User: A binder for protein yippee-like, from Protostomia, faces a mixed surface, with exposed backbone and charged groups beside greasy side chains. How can it cover the nonpolar parts without leaving polar groups short of partners?

The target sequence: MGRTFLTHMGGIRIYSCANCETPLTNRAELISTRFTGATGRAFLFDKVVNIGFSEVQDRVMLTGRHMVRDVSCKNCGAKLGWIYEFANEESQRYKEGKVILERALVTESEGFEENPPPPPKPTPFPNMPQHIQ

The starting minibinder, 93 residues long: GFPLEPVEELKDVEEVMKAVEELIEEYKDERILPFIIKVDGKYLNVIVDYEKKKIEIGQIKLKEGEEPSEIHYKVAKEIKKKFGDEFEIEIKN

This is the structural model for those sequences.
């Protein structure tokens, strides 16, 4: 019986699945918030982890023909958004390979930020940094 | 699903410029700002790339045989006046 193996990208301002809190991406990967999905506002990200994909779907939009796949949480199966596989118009090709996550389907939280450690006290052991395990 | 791109028709080039200026300032901390404007019965596709410092403007043709319009050139001219010192402006057909 296998378990799903999950990845954490690190960074600050983490986006996670709203249903199961599995981490998906971070603010550094955000390309644009100027998108809209079925639940309202949607965010375009450069790289997203811990997701699964549906079959390819043909879609014709005001900006031309696209091919997309639905994106779901790898841990819990909740729908999260879609990935652009293909955009016919040259002006739209910046989206290819990028992932939309709908704002309502994710949560944003503070991530781990590496601060300088405090000055060491006279001790044989340095303080452990705080890390997300 | 896939994106639903809301489009509000704007009255003239002056209203377009107000919207463009607001959007560019509002999203300046992002990497790319895409949007569509409807004006004079035509759709304009605008892509602001903050990393490359480029603004791309083109008219969306909805059907074969749709007549070209000069509206996107008028908008592009105004955008170049306002933003041309910071951004390279490119007109697409």
């Amino acid at each position: 019986m296998g378990r799903t193996f999950l990845t954490h990208m690190g960074g600050i301002r983490i986006y996670s699945c709203a249903n199961c809190e599995t981490p998906l991406t971070n603010r550094a990967e955000l390309i644009s918030t100027r998108f809209t999905g079925a639940t309202g506002r949607a965010f375009l990200f450069d790289k997203v982890v811990n997701i699964g994909f549906s079959e390819v779907q043909d879609r014709v939009m005001l900006t031309g023909r696209h091919m997309v796949r639905d994106v779901s949480c790898k841990n819990c199966g909740a729908k999260l958004g879609w990935i652009y596989e293909f955009a016919n118009e040259e002006s739209q090709r910046y989206k290819e390979g990028k992932v939309i996550l709908e704002r309502a389907l994710v949560t944003e939280s503070e991530g781990f930020e590496e601060n300088p450690p405090p000055p060491p006290k006279p001790t044989p052991f340095p303080n452990m940094p705080q890390h997300i395990q | 699903g896939f994106p639903l791109e809301p489009v509000e028709e704007l009255k003239d080039v002056e209203e377009v410029m107000k919207a463009v200026e607001e959007l560019i300032e509002e999203y300046k901390d992002e990497r790319i700002l895409p949007f569509i404007i409807k004006v004079d019965g035509k759709y304009l596709n605008v892509i602001v790339d903050y990393e490359k410092k480029k603004i791309e403007i083109g008219q969306i043709k909805l059907k074969e045989g749709e007549e070209p319009s000069e509206i996107h050139y008028k908008v592009a001219k105004e955008i170049k006046k306002k933003f041309g010192d910071e951004f390279e402006i490119e007109i697409k057909n």

Advisor: It has to match the chemistry patch by patch. At the start, binder residues 30 to 34 run along the target loop from I31 to F35. The binder's strands meet target L62, T63, S91 and Y94, and its N-terminal loop reaches target R59, M61 and W82. All structures and binding effects here are computed from predicted interfaces, not measured.

User: What does I47N do, in the binder's second strand?

Advisor: Computed binding goes up. The isoleucine rests against target Y94, whereas asparagine hydrogen-bonds to the backbone of target S91. The pose shifts, and binder N45 moves its hydrogen bond from target S91 to Q92. An amide plausibly suits this exposed backbone, though the shift may also contribute. I47N enters the working design.

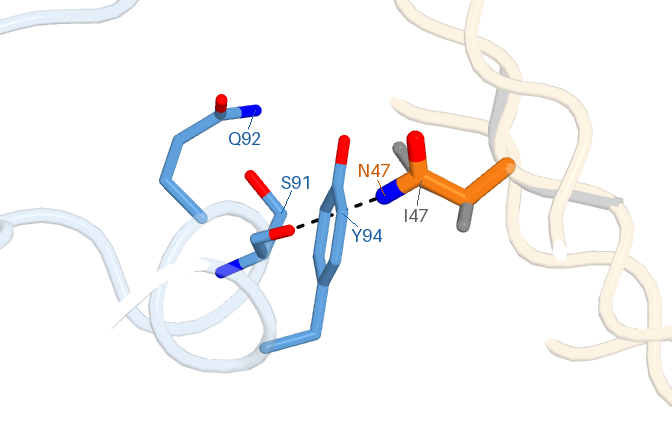
I47N with target S91, Q92 and Y94, showing the old side chain in gray, the new in orange and target residues in blue. Each close-up shows one of several predicted models, with close polar atoms joined by dashes; the description keeps to bonds found in a majority of the models.

User: And P3M, in the N-terminal loop?

Advisor: The calculation strongly disfavors it. Proline lies against target R59 and W82, but with methionine the binder cannot be placed reliably. The ring probably both stiffens the loop and fits the tryptophan's face, so P3 stays.

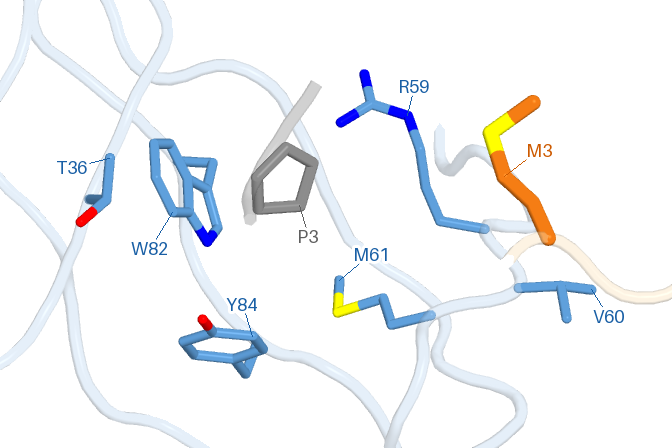
P3M laid onto the earlier pose, near target R59, M61 and W82.

User: What about E30I, in the loop before the first strand?

Advisor: The modelled interaction gets far weaker. Glutamate contacts target S32 and T33, hydrogen-bonding to both the backbone and side chain of T33. Isoleucine's side chain can form neither bond, which may explain why no dependable pose emerges. The swap is dropped.

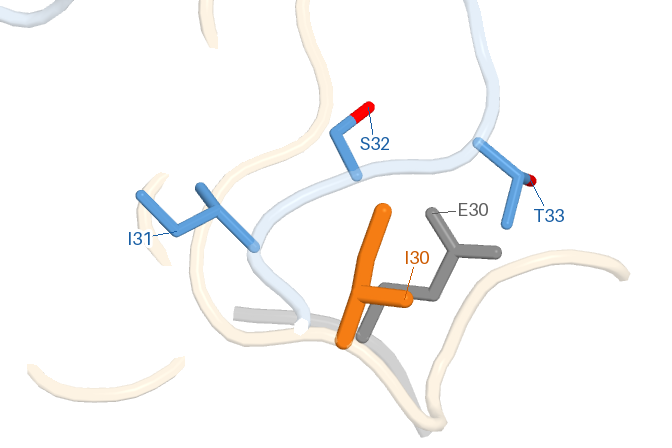
E30I superimposed on the earlier pose, beside target I31, S32 and T33.

User: How does Y43R fare in the second strand?

Advisor: It is predicted to bind far more weakly. Tyrosine covers target L62, while the arginine variant has no trustworthy placement. A flexible, charged side chain is presumably a poor cover for leucine. Y43 remains.

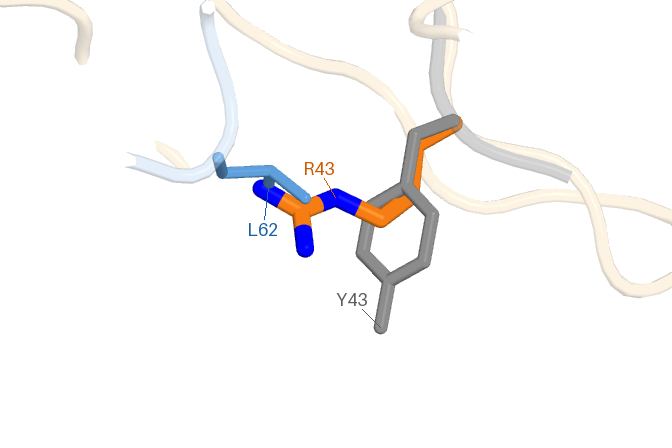
Y43R laid onto the earlier pose, with target L62.

User: Back in the N-terminal loop, what follows from E5Y?

Advisor: Computed binding goes down sharply. Glutamate sits against target T63, and with tyrosine the binder's position becomes uncertain. Either the added bulk or the missing carboxylate could be responsible. The working design keeps E5.

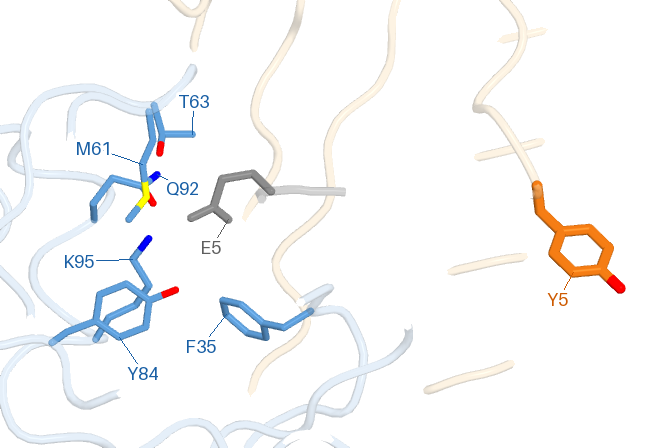
E5Y overlaid on the earlier pose, near target M61, T63 and K95.

User: And E8L, further along that loop?

Advisor: This variant is predicted to bind more tightly. Glutamate forms a salt bridge with target R34, which leucine only grazes. Elsewhere, binder R31 gains a hydrogen bond to the backbone of target L30. Exposed salt bridges often contribute little because water competes for both charges, but these contacts do not clearly explain the gain. E8L is carried forward.

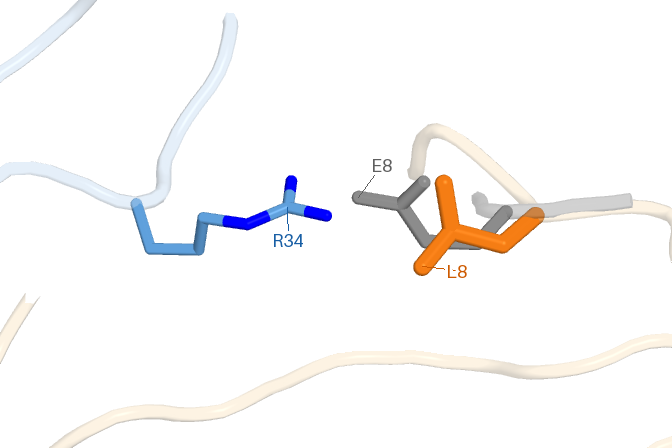
E8L beside target R34.

User: What happens with E56T, in the third strand?

Advisor: Computed binding is about the same. Glutamate touches target S91, whereas the shorter threonine finds no consistent partner, and binder R31 loses its bond to target L30. Neither contact seems to matter much. E56 stays.

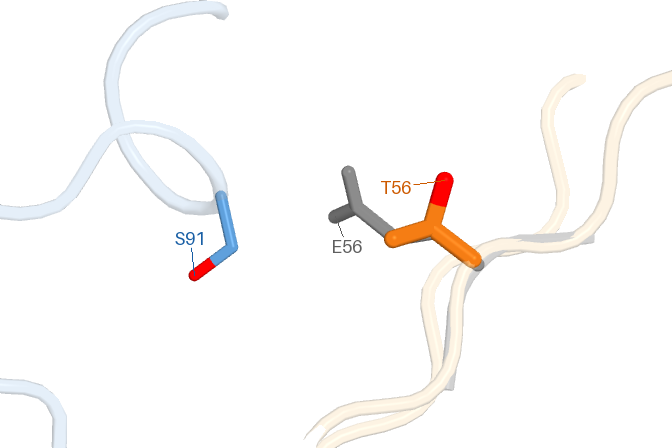
E56T beside target S91.

User: Does R31K, just before the first strand, change anything?

Advisor: The modelled interaction holds level. Lysine gives up arginine's salt bridge to target D46 and bonds to the backbone of target A28 instead of L30. Both residues lie against target I31 and pair with its backbone, which may be what counts here. The working design retains arginine.

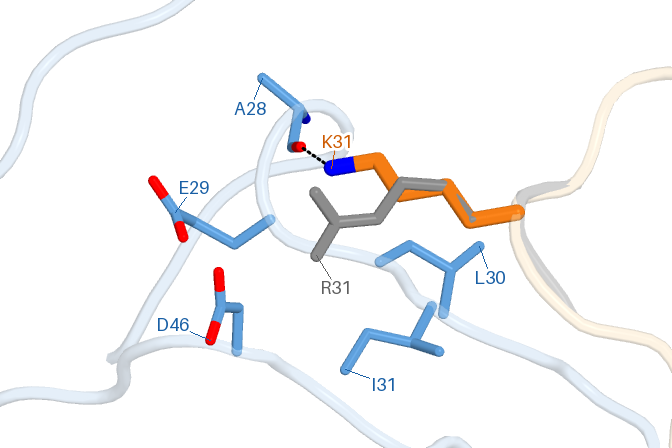
R31K with target A28, L30, I31 and D46.

User: And its neighbor, I32F?

Advisor: The calculation has no real preference. Either side chain contacts target I31 and Y94, and the main chain keeps its bonds to target I31 and S32. Binder P34 picks up target Y94, while binder R31 loses its bond to target L30. There appears to be room for a larger hydrophobe but no benefit, so I32 remains.

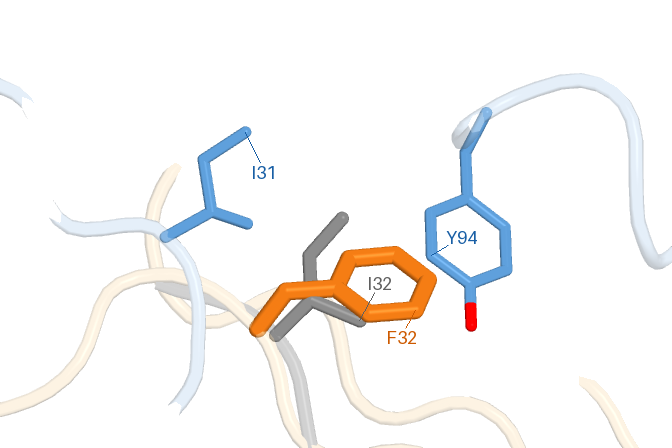
I32F with target I31 and Y94.

User: What does N45Y do in the second strand?

Advisor: It is roughly equal by the score. In the working design, asparagine only brushes target T63, S91 and Q92. Tyrosine settles against S91, apparently adding little, and is not adopted.

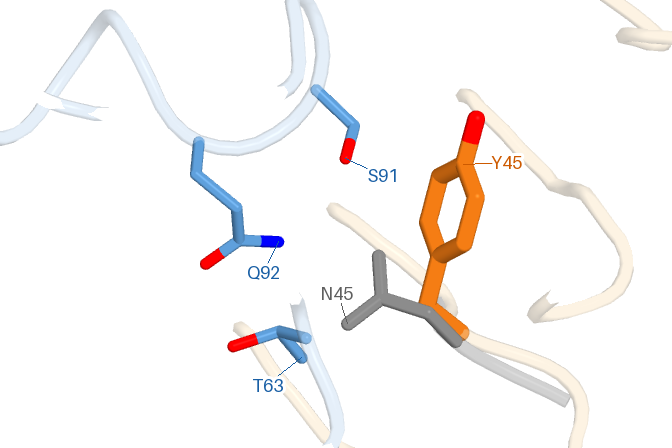
N45Y near target T63, S91 and Q92.

User: How about P34Y, in the first strand?

Advisor: The modelled interaction gets weaker. Proline nestles against target R34 and F35. Tyrosine reaches instead to target T63, Q92 and Y94, hydrogen-bonding to Q92, while binder E56 leaves target S91. The new contacts seem not to repay the loss of the original fit, and proline stays.

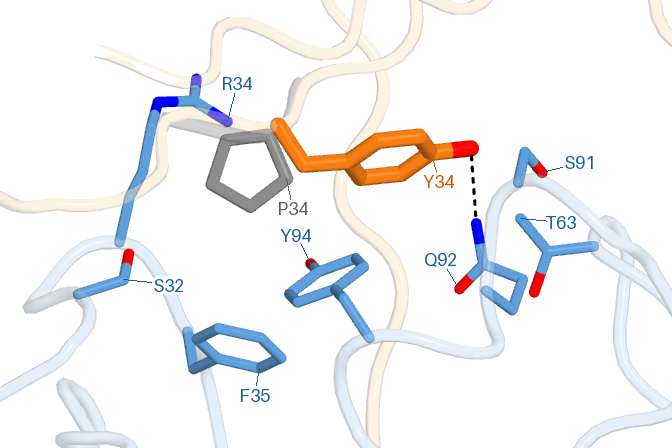
P34Y among target R34, F35, T63, Q92 and Y94.

User: Returning to binder position 5, what does E5L give?

Advisor: It is far inferior by the score. By this step, glutamate contacts target M61 and T63 and hydrogen-bonds to the T63 hydroxyl and the backbone of target L62 and T63. Leucine yields no reliable pose. Since tyrosine fares similarly, the missing carboxylate is a likelier cause than bulk. E5 is kept.

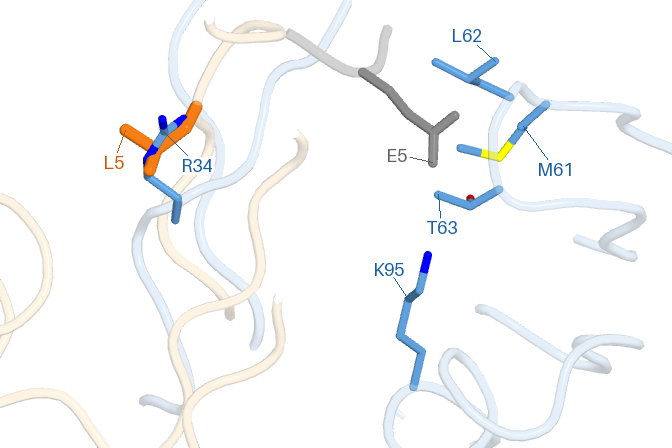
E5L laid onto the earlier pose, beside target M61, L62 and T63.

User: And E30D, in the loop before the first strand?

Advisor: The modelled interaction gets stronger. Aspartate keeps glutamate's contacts with target S32 and T33, including the hydrogen bonds. Binder L4 now meets target G37 and binder L23 meets target R34, while binder R31 and P34 lose packing against target D46 and R34, respectively. Given the isoleucine result, the carboxylate seems important, and a shorter tether may seat it with less flexibility. E30D joins the working design.

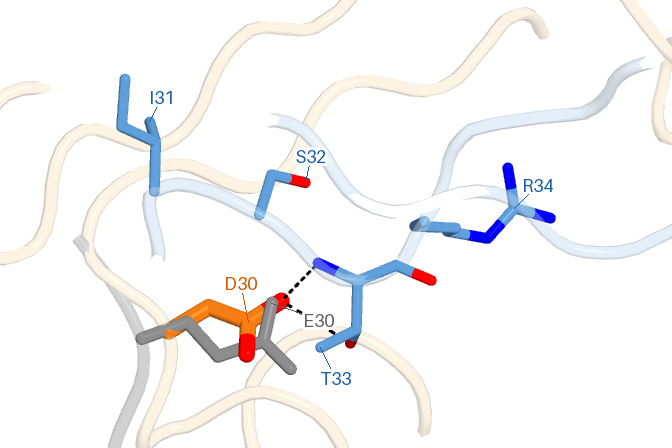
E30D with target I31, S32, T33 and R34.

User: What comes of Y27W, in the first helix?

Advisor: Computed binding goes down steeply. Both rings lie against target T33 and R34, but tryptophan lacks tyrosine's hydrogen bond to target R41. Binder G1, L4 and P6 also lose contacts with target D70, G37 and T36, respectively, although binder F2 gains target M61. The lost hydroxyl and the wider ring may both disturb the fit. Y27 stays.

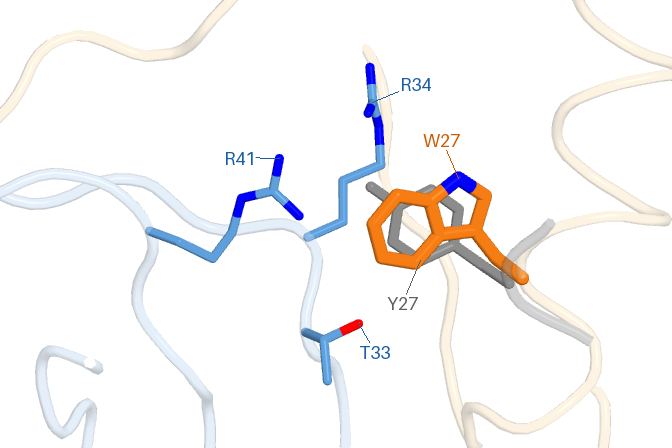
Y27W with target T33, R34 and R41.

User: What about Y43I, in the second strand?

Advisor: It is predicted to bind more weakly. Isoleucine still touches target L62, but binder I36 no longer does, and binder G1 loses its bond to target D70. Together with the arginine step, this suggests that a broad ring serves better here than either charge or a branched hydrocarbon. Tyrosine is retained.

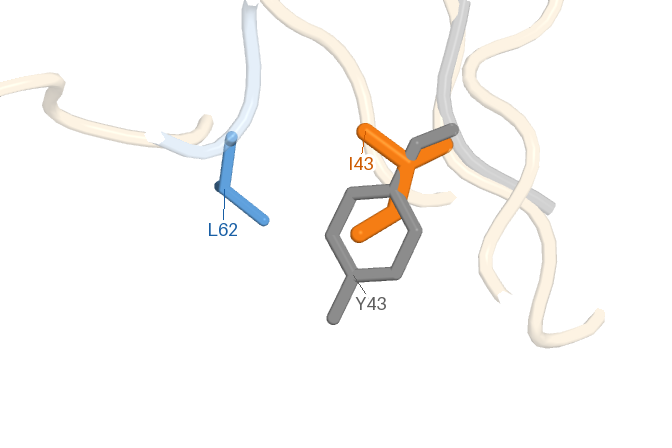
Y43I beside target L62.

User: And P34L, in the first strand?

Advisor: The calculation disfavors it. Leucine keeps proline's contact with target F35, adds target Y94 and makes a backbone hydrogen bond to target R34, while binder E56 loses target S91. Those contacts do not explain the decline. As tyrosine is also disfavored, proline's compact shape or backbone constraint may matter. P34 remains.

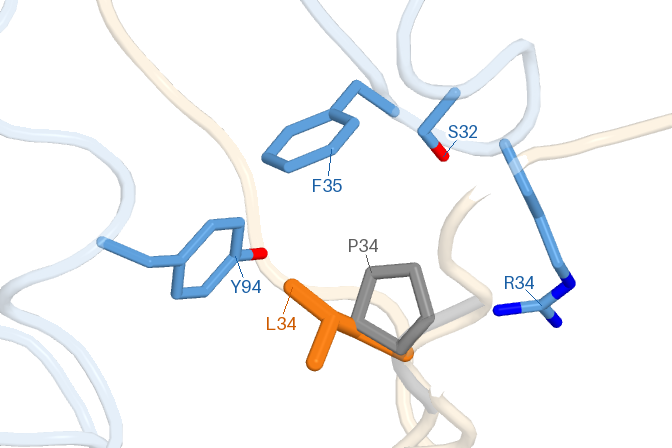
P34L among target S32, R34, F35 and Y94.

User: Which design ranks highest overall?

Advisor: The one carrying I47N, E8L and E30D, which is predicted to bind far more tightly than the start and has a confidently modelled interface.

Its sequence: GFPLEPVLELKDVEEVMKAVEELIEEYKDDRILPFIIKVDGKYLNVNVDYEKKKIEIGQIKLKEGEEPSEIHYKVAKEIKKKFGDEFEIEIKN

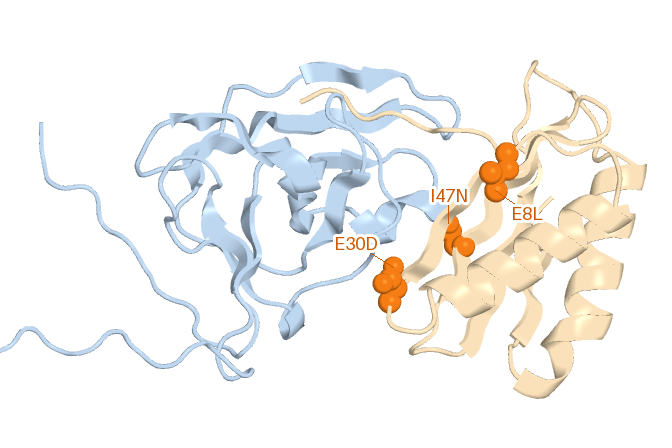
The final complex, with the target pale blue, the binder pale orange and side chains that differ from the start as orange spheres.

User: What does this target want from a binder?

Advisor: The predictions favor polar side chains where the target offers backbone: glutamate at binder position 5 for target L62 and T63, a carboxylate at 30, preferably aspartate, for target T33, and asparagine over isoleucine at 47 for target S91. They also favor particular rings: proline at binder positions 3 and 34, against target W82 and F35, and tyrosine at 27 and 43, bonding to target R41 and covering target L62. Leucine is preferred to glutamate at binder position 8.

Binder positions 31 and 32 pair with the target through their backbone and tolerate the similar side chains tried, while 45 and 56 appear permissive. The predictions argue against replacing the carboxylates at 5 and 30 with hydrophobic groups, or exchanging those prolines and tyrosines, even when the replacement makes new contacts.